User: The target is a cupin type-2 domain-containing protein from Nitrospira, possibly just one domain of it: MRDSVATFTEASPMAVFDVGAQLESVRLQDPAQAEKDRTVILLKTESLRLIFRSFSEGASLPTHKAPGPITVQVLDGQIEFTAGTRTTPVRKGEVLALESGVPHSVKALSDSAILITVAVRPESS

The starting design is an antibody Fv, with heavy (HC) and light (LC) chains each numbered sequentially: VH: EVKLVESGGDLVKPGGSLKLSCAASGFTFSSNSMSWVRQTPDKRLEWVATIYSRGSYTYYPDSVKGRFTISRDNAKNTLYLQIDSLKSEDTAIYFCARDPSGPAMDYWGQGTSVTVSS VL: DIVMTQSPATLSVTPGDRVSLSCRASQTILQFLHWYQQKSHESPRLLIKFADTLESGIPSRFSGSGSGSDFTLSINSVEPEDVGVYYCQNDWDNYSTFGGGTKLEIK

Structure prediction before any mutation:
């Protein structure tokens, strides 16, 4: 089942997301019909994004920048995170934080799932 | 029913100025980010400004930064675009668009035409 | 800036054909990609948000796929009313950019 992106209004300023259910959904999909690299955008507001991402072993996100500081929480498996010349493994239960504007990439060292939070920083006019 | 109505487009000379307006109804204007997108005569779409729901933050591409100013009056449910130092490449249809959570523009107005010609 | 490249520029089809329109981003944008349809003399209309989520009221013959930097809009059986220009839009950073469009026309 593919989840829809939640739209978040000021009249409803709180939302709860069951990331465990997202992880179970990925684990229970028929491999012949499952998307290899599934991305689910849980929340997008003016200043905040919450993104669930799963990987098959060896899959990657090539080098890119985010529109603000991020965290990457490993929900399952293990990834290799590269920022600049520094490369580090990040395992289940660990959270990485990265400052705005730093180019980075992700490589899955095993079947993995991560939760990405982006603190979107608006530019002054 | 969501309704966005642009006005203020005109024929102007290079170096001139215009102020575009967009009257909004059918939704809570003060809870939504708003954008201006223009369509040039070759049918290309170019985003030109976004303003956050409370008006504190604005974004512009480099092509218009310093010449265009987006603003809003939440009490009047109205979005504005001040266009200064107009150039021939600013000739376009200007659309007002609603974006409840960022630049996914789910409702567009009918547009207002700006022509910059000597 | 993130450059969005659409292909083909024009696609001529027969009603009933299955067609695919391509959009490529110059860097990964995950699922922050939207598709719009613009019919002649109309404003653009949101078709698909976040790469694969069909907007309410859009016919089910439209679908979106892709992730990262390569995206596809598919129409599984083109109807004459689908004539128009289709645009993809990057929504990853603060600087939204559009592709150049694909014109869909009937032979």
């Amino acid at each position: 089942m593919r989840d829809s992106v939640a739209t978040f209004t000021e009249a409803s300023p709180m939302a709860v997301f069951d990331v465990g259910a997202q992880l179970e959904s990925v684990r229970l999909q028929d491999p012949a019909q499952a998307e290899k690299d599934r991305t689910v955008i849980l929340l997008k507001t003016e200043s905040l994004r919450l993104i669930f991402r799963s990987f098959s072993e060896g899959a990657s996100l090539p080098t890119h920048k985010a529109p603000g500081p991020i965290t990457v929480q490993v929900l399952d498996g293990q990834i290799e995170f590269t920022a600049g010349t520094r490369t580090t493994p990040v395992r289940k239960g660990e959270v990485l934080a990265l400052e705005s504007g730093v180019p980075h990439s992700v490589k899955a060292l095993s079947d993995s799932a991560i939760l990405i939070t982006v603190a979107v920083r608006p530019e002054s006019s | 029913e969501v309704k966005l109505v642009e006005s203020g487009g005109d024929l102007v000379k290079p170096g001139g100025s215009l102020k575009l307006s967009c009257a909004a109804s059918g939704f809570t204007f003060s809870s939504n980010s708003m954008s201006w997108v223009r369509q040039t005569p070759d049918k290309r779409l170019e985003w030109v400004a976004t303003i956050y729901s409370r008006g504190s933050y604005t974004y512009y591409p480099d092509s218009v930064k310093g010449r265009f100013t987006i603003s809003r009056d939440n009490a009047k449910n109205t979005l504005y675009l001040q266009i200064d130092s107009l150039k021939s490449e600013d000739t376009a249809i200007y659309f007002c668009a609603r974006d409840p959570s960022g630049p996914a523009m789910d409702y567009w107005g009918q547009g207002t035409s700006v022509t910059v010609s000597s | 800036d993130i450059v969005m490249t659409q292909s083909p520029a024009t696609l001529s089809v027969t009603p009933g054909d299955r067609v695919s329109l391509s959009c490529r981003a110059s860097q990964t944008i995950l699922q922050f990609l939207h598709w719009y349809q613009q019919k002649s003399h109309e404003s653009p209309r949101l078709l698909i948000k976040f790469a694969d989520t069909l907007e309410s009221g859009i016919p089910s013959r439209f679908s979106g796929s892709g992730s990262g930097s390569d995206f596809t809009l598919s129409i599984n059986s083109v109807e004459p009313e689908d004539v128009g220009v289709y645009y993809c839009q990057n929504d990853w950073d603060n600087y939204s950019t559009f592709g150049g469009g694909t014109k869909l026309e009937i032979k």

How does it sit?

Reply: All structures and effects here are predictions, with no binding measurements behind them. LC Leu30, Phe32 and Phe50 cover a hydrophobic patch around target Ile41 and Ile51. LC Asp91 forms a salt bridge with target Lys44, and LC Trp92 lies along the target's Lys65–Pro67 loop. HC Ser33 and Ser53 hydrogen-bond to target Glu46, while HC Tyr52, Tyr57 and Tyr59 gather around target Pro122.

User: What does LC Q31K + W92L do?

Reply: The pair is expected to hurt. LC Lys31 touches target Thr39 and Ile41 just as glutamine does. LC Leu92 keeps the backbone hydrogen bond to target Arg49, but loses tryptophan's packing along Lys65–Pro67 and its bond to the Lys65 backbone. LC Asp91 and Asn94 each lose a hydrogen bond too. The missing indole ring is the likelier cause, though the mutations are not separated.

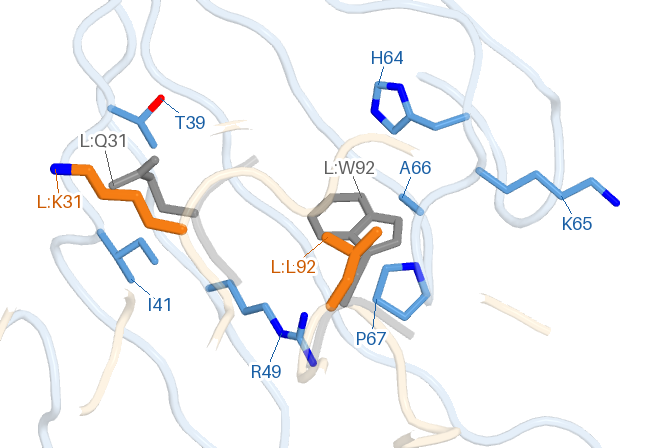
LC W92L and Q31K near target Thr39, Ile41, Arg49 and Lys65–Pro67, with old side chains gray, new ones orange and target residues blue. In every panel, a dashed line is a polar contact in that particular model; some don't hold up in repeat predictions, and the text doesn't count them.

User: And HC Y57D?

Reply: This is computed to be favorable and becomes the running best. Aspartate rests against target Pro122 as tyrosine does, and LC Trp92 gains contact with target Ile51. Nothing at HC position 57 itself clearly explains the gain.

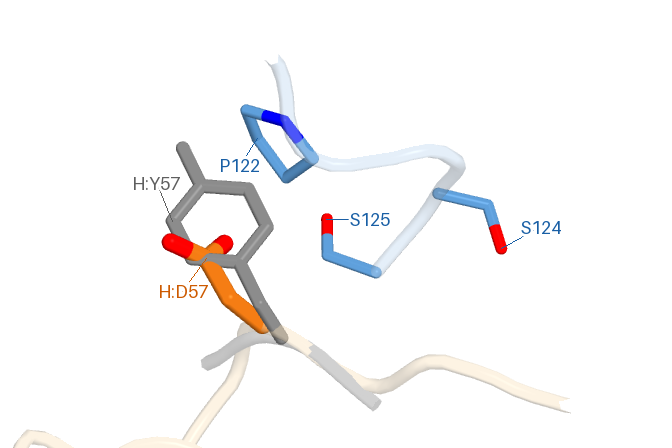
HC Y57D beside target Pro122, Ser124 and Ser125.

User: What about HC D57Y + LC N94L?

Reply: The mutant is expected to help and takes over as the running best. LC Asn94, in CDR-L3, hydrogen-bonds to the backbone of target Arg121; leucine instead nestles against Pro67, Val120 and Pro122. With HC Tyr57 restored on Pro122, LC N94L is the only difference from the start, so it earns the credit for the advance over that design. These nonpolar loop residues probably suit a hydrocarbon side chain better than an amide.

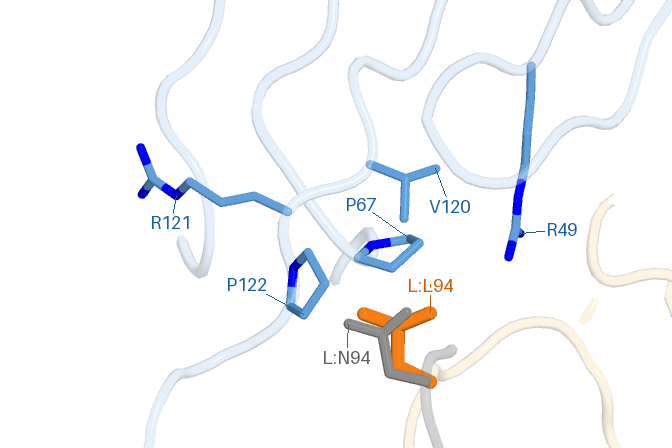
LC N94L among target Pro67, Val120, Arg121 and Pro122.

User: How does LC T53V + D91F fare?

Reply: It is computed to be unfavorable. LC position 53 has no stable contact with either side chain. LC Phe91 lies against target Lys44 and keeps the backbone bond to Arg49, but cannot form aspartate's salt bridge. Leaving the lysine without that counter-charge is the probable cost.

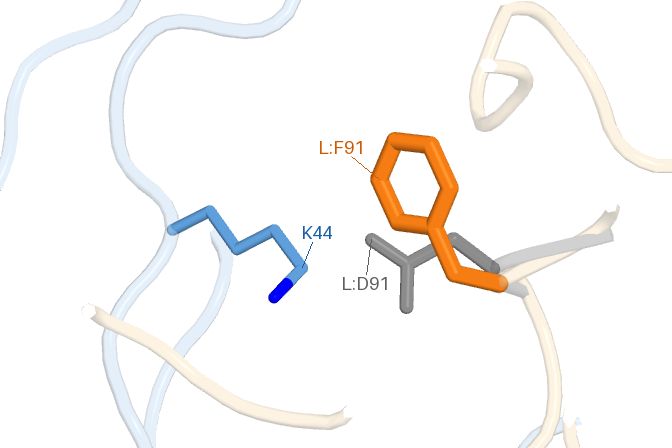
LC D91F next to target Lys44.

User: What happens with HC S101G + P103L + LC L94N?

Reply: Together they are expected to hurt. In CDR-H3, Gly101 bonds to target Thr7 through its backbone and gives up serine's contact with Thr45. HC Leu103 reaches target Val5, Thr7 and Lys44, where proline only grazes Lys44. Meanwhile LC Asn94 loses leucine's packing, merely brushing target Val120, and LC Asp52 loses its salt bridge to target Arg2. Those LC losses may outweigh the new HC contacts.

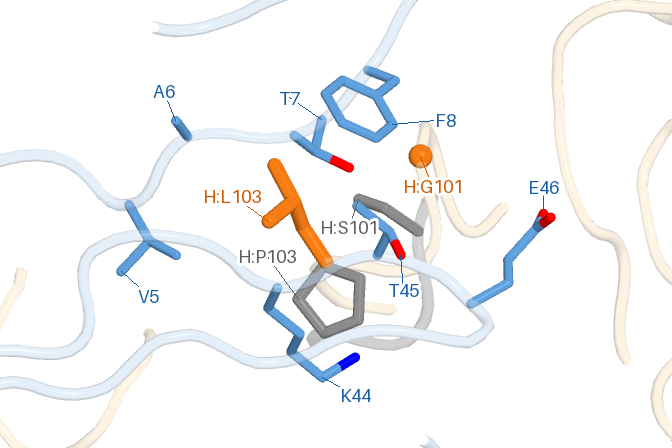
HC S101G and P103L near target Val5, Thr7, Lys44 and Thr45.

User: And LC D52S + W92L + L94N?

Reply: This is computed to be strongly unfavorable. LC Ser52 drops the salt bridge to target Arg2. LC Leu92 loses tryptophan's contacts with target Ile51 and the His64–Pro67 loop, and LC Asn94 makes only glancing contacts. LC Gln27 and Leu30 also let go of target His64 and Leu61. Stripping two hydrophobic contacts from CDR-L3 plausibly loosens this whole side.

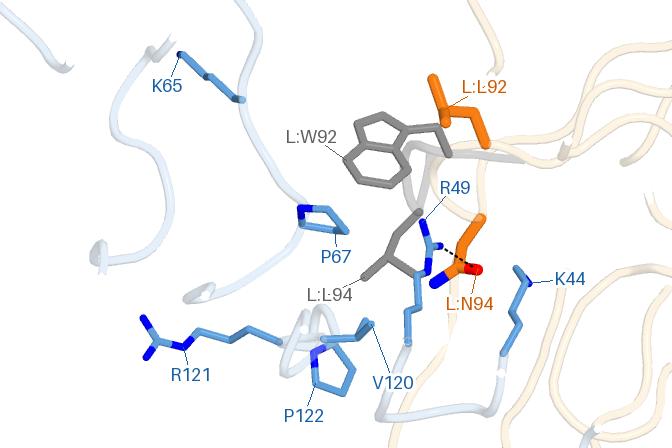
LC W92L and L94N near target Arg49, Lys65, Pro67 and Val120.

User: What about LC W92L + L94D?

Reply: These too are expected to hurt badly. LC Leu92 again retains only the backbone bond to target Arg49. LC Asp94 skims that arginine without forming a salt bridge, and abandons target Pro67, Val120 and Pro122. Several other contacts fade, while LC Thr28 gains one with target Pro62. A charge seems a poor substitute for packing here, although its effect is entangled with the loss of tryptophan.

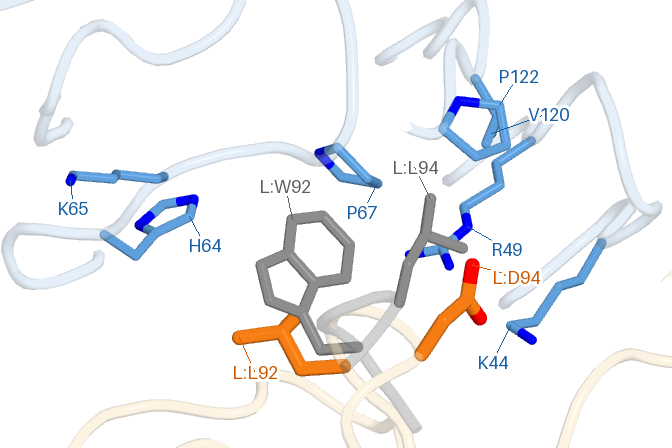
LC W92L and L94D near target Arg49, Pro67, Val120 and Pro122.

User: What does HC T28K + S31R + LC D52W do?

Reply: The computed effect is about neutral, so the running best stands. HC Thr28 and Ser31 only graze target Glu10, and neither new positive side chain pairs with it. LC Trp52 exchanges the salt bridge to target Arg2 for a faint contact with Glu35. That bridge therefore looks dispensable.

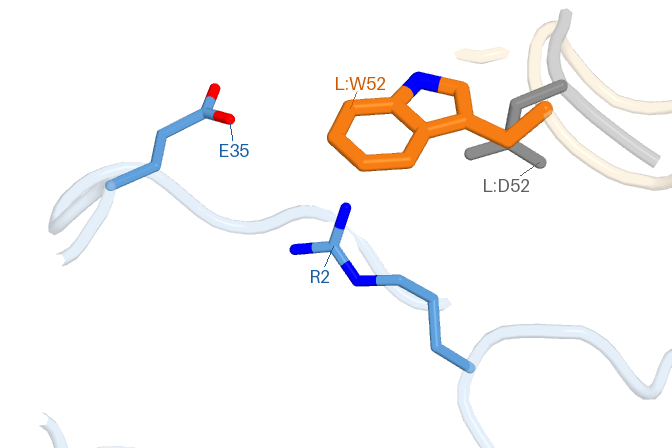
LC D52W with target Arg2 and Glu35.

User: And HC S101G + P103L + LC Q31K?

Reply: This combination is computed to be favorable, and all three mutations enter the running best. HC Gly101 bonds through its backbone to target Thr7. HC Leu103 covers target Val5, Thr7 and Lys44 and adds a backbone hydrogen bond to Lys44; unlike proline, leucine has a backbone NH to offer. LC Lys31 keeps target Thr39 but loses Ile41, and LC Leu94 slips off target Pro67.

The same HC pair is expected to hurt alongside LC L94N, which suggests that keeping Leu94 matters. LC Q31K also differs between those mutants, however, and no single mutation can claim this gain.

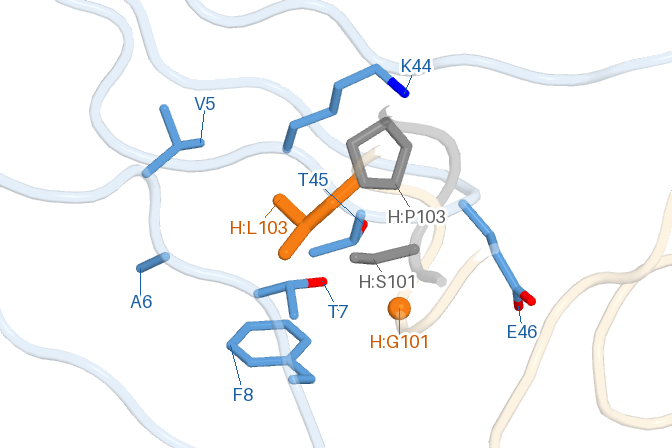
HC S101G and P103L beside target Val5, Thr7, Lys44 and Thr45.

User: How about LC L30P + F32A?

Reply: A large unfavorable effect is computed. In CDR-L1, Leu30 sits on target Ile51 and Leu61, while Phe32 spans Ile41, Lys44, Arg49 and Ile51. Proline and alanine manage only light touches around target Thr39 and Ile41. This mostly nonpolar surface appears to need bulky cover, and proline may also distort the loop.

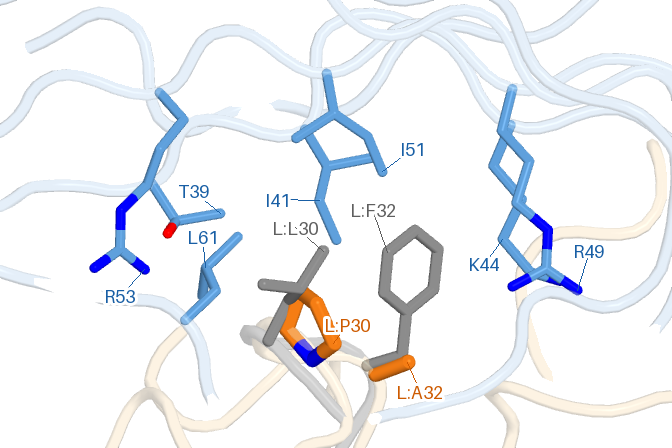
LC L30P and F32A over target Ile41, Lys44, Arg49, Ile51 and Leu61.

User: What does HC G101L do alone?

Reply: It is expected to hurt. Leucine keeps the backbone bond to target Thr7 and adds packing on Thr7 and Thr9, while LC Lys31 gains a bond to the target Thr39 backbone. The contacts do not explain the loss; perhaps CDR-H3 benefits from glycine's small size or backbone freedom.

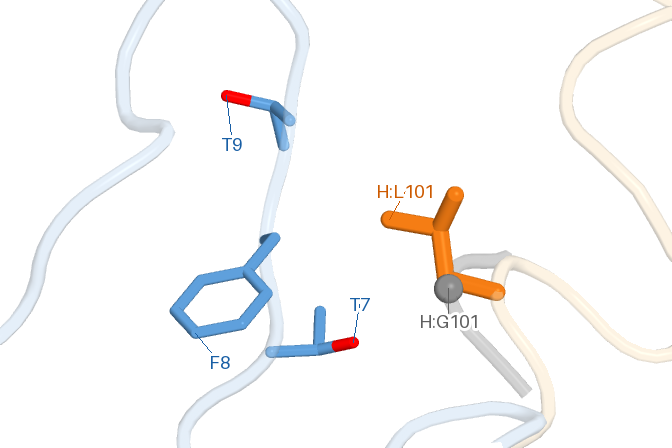
HC G101L against target Thr7, Phe8 and Thr9.

User: And HC G101L + LC F50Y?

Reply: The pair is computed to be unfavorable. LC Tyr50 preserves phenylalanine's packing on target Val5, Ile41 and Lys44 and adds a hydrogen bond to Lys44. HC Leu101 touches target Thr7 but loses the backbone bond, and HC Ser33 and Ser53 each lose a contact with target Glu46. Since G101L is already unfavorable alone, tyrosine's own effect remains unclear.

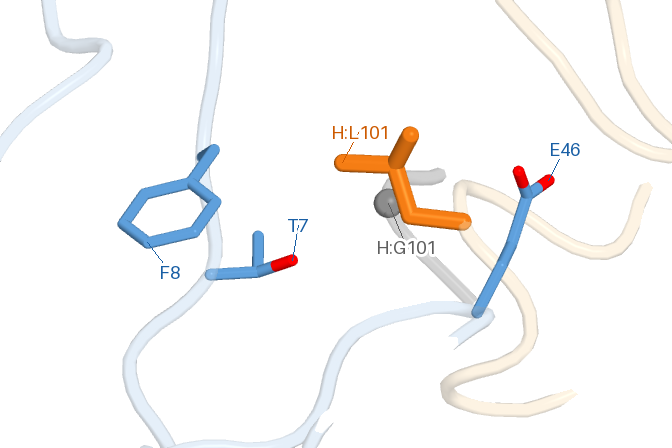
HC G101L near target Thr7, Phe8 and Glu46.

User: What about HC S53W + L103A?

Reply: These mutations are expected to hurt. HC Trp53 trades serine's two hydrogen bonds with target Glu46 for packing on Thr9 and Glu10. HC Ala103 only brushes target Lys44, losing leucine's backbone bond and its reach to Val5 and Thr7. Either loss could be responsible.

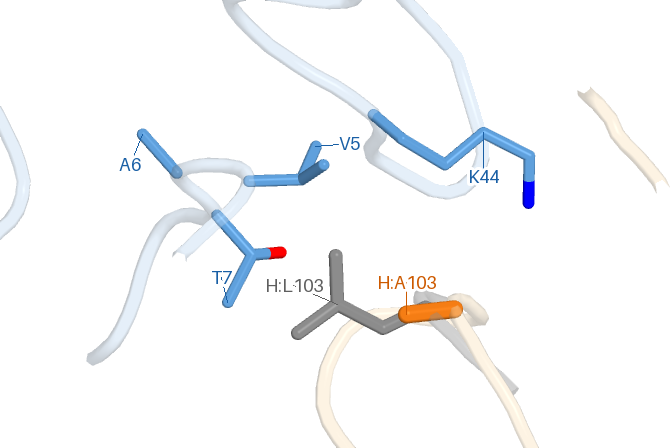
HC L103A near target Val5, Thr7 and Lys44.

User: And LC D52E?

Reply: Essentially no change is expected, and the running best stays. In this background neither aspartate nor the longer glutamate holds a lasting target contact, consistent with a peripheral position.

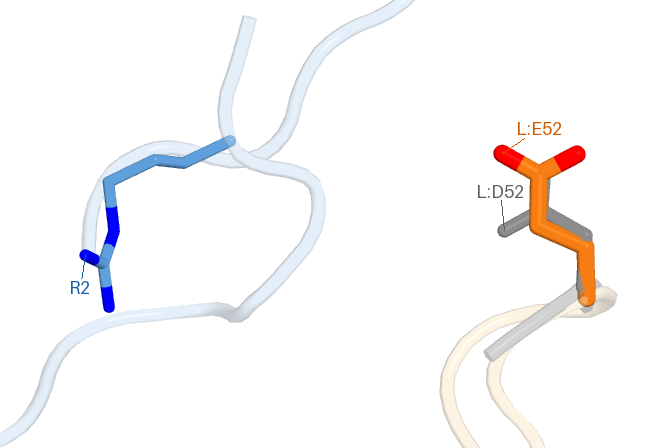
LC D52E with target Arg2.

User: What does HC Y59H do?

Reply: It is computed to be roughly neutral and is not carried forward. Histidine leaves target Pro122 and just touches Glu123, while HC Ser56 and Thr58 gain backbone hydrogen bonds to target Ser125 and Glu123. Those may offset the lost ring packing.

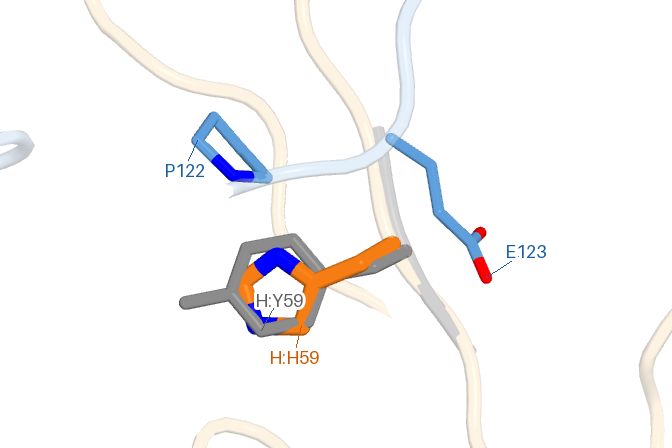
HC Y59H beside target Pro122 and Glu123.

User: Which design is best overall, and what does this target want?

Reply: The best carries HC S101G + P103L and LC Q31K + N94L. It is computed to be far more favorable than the start, with a confidently modelled interface: VH: EVKLVESGGDLVKPGGSLKLSCAASGFTFSSNSMSWVRQTPDKRLEWVATIYSRGSYTYYPDSVKGRFTISRDNAKNTLYLQIDSLKSEDTAIYFCARDPGGLAMDYWGQGTSVTVSS VL: DIVMTQSPATLSVTPGDRVSLSCRASQTILKFLHWYQQKSHESPRLLIKFADTLESGIPSRFSGSGSGSDFTLSINSVEPEDVGVYYCQNDWDLYSTFGGGTKLEIK

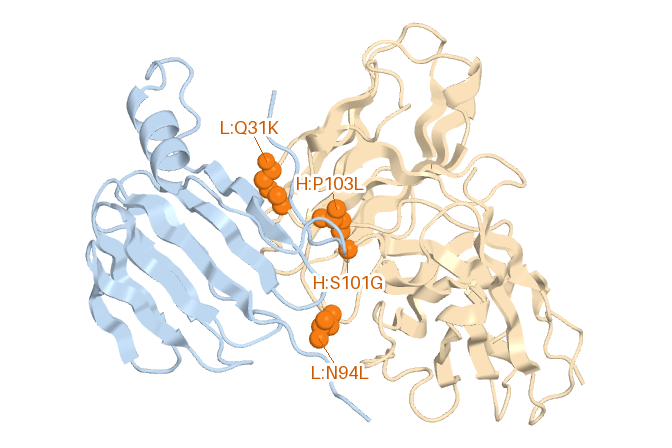
The final complex, with the target pale blue, the binder pale orange and side chains that differ from the start as orange spheres.

The predictions favor bulky hydrophobic side chains at LC 30, 32 and 50 over the target's Ile41 and Ile51 patch, tryptophan at LC 92 along Lys65–Pro67, and leucine at LC 94 against Val120. They favor an acid at LC 91 for target Lys44, and small hydrogen-bonding residues at HC 33 and 53 for target Glu46. In CDR-H3, they prefer Gly101 with Leu103, which reaches target Val5, Thr7 and Lys44.

LC 52 and HC 28, 31, 57 and 59 appear more tolerant. Though much of the evidence comes from combined mutations, the predictions argue against shrinking the LC's large hydrophobic residues, making LC 94 polar, removing the charge at LC 91, or adding bulk at HC 53 or 101.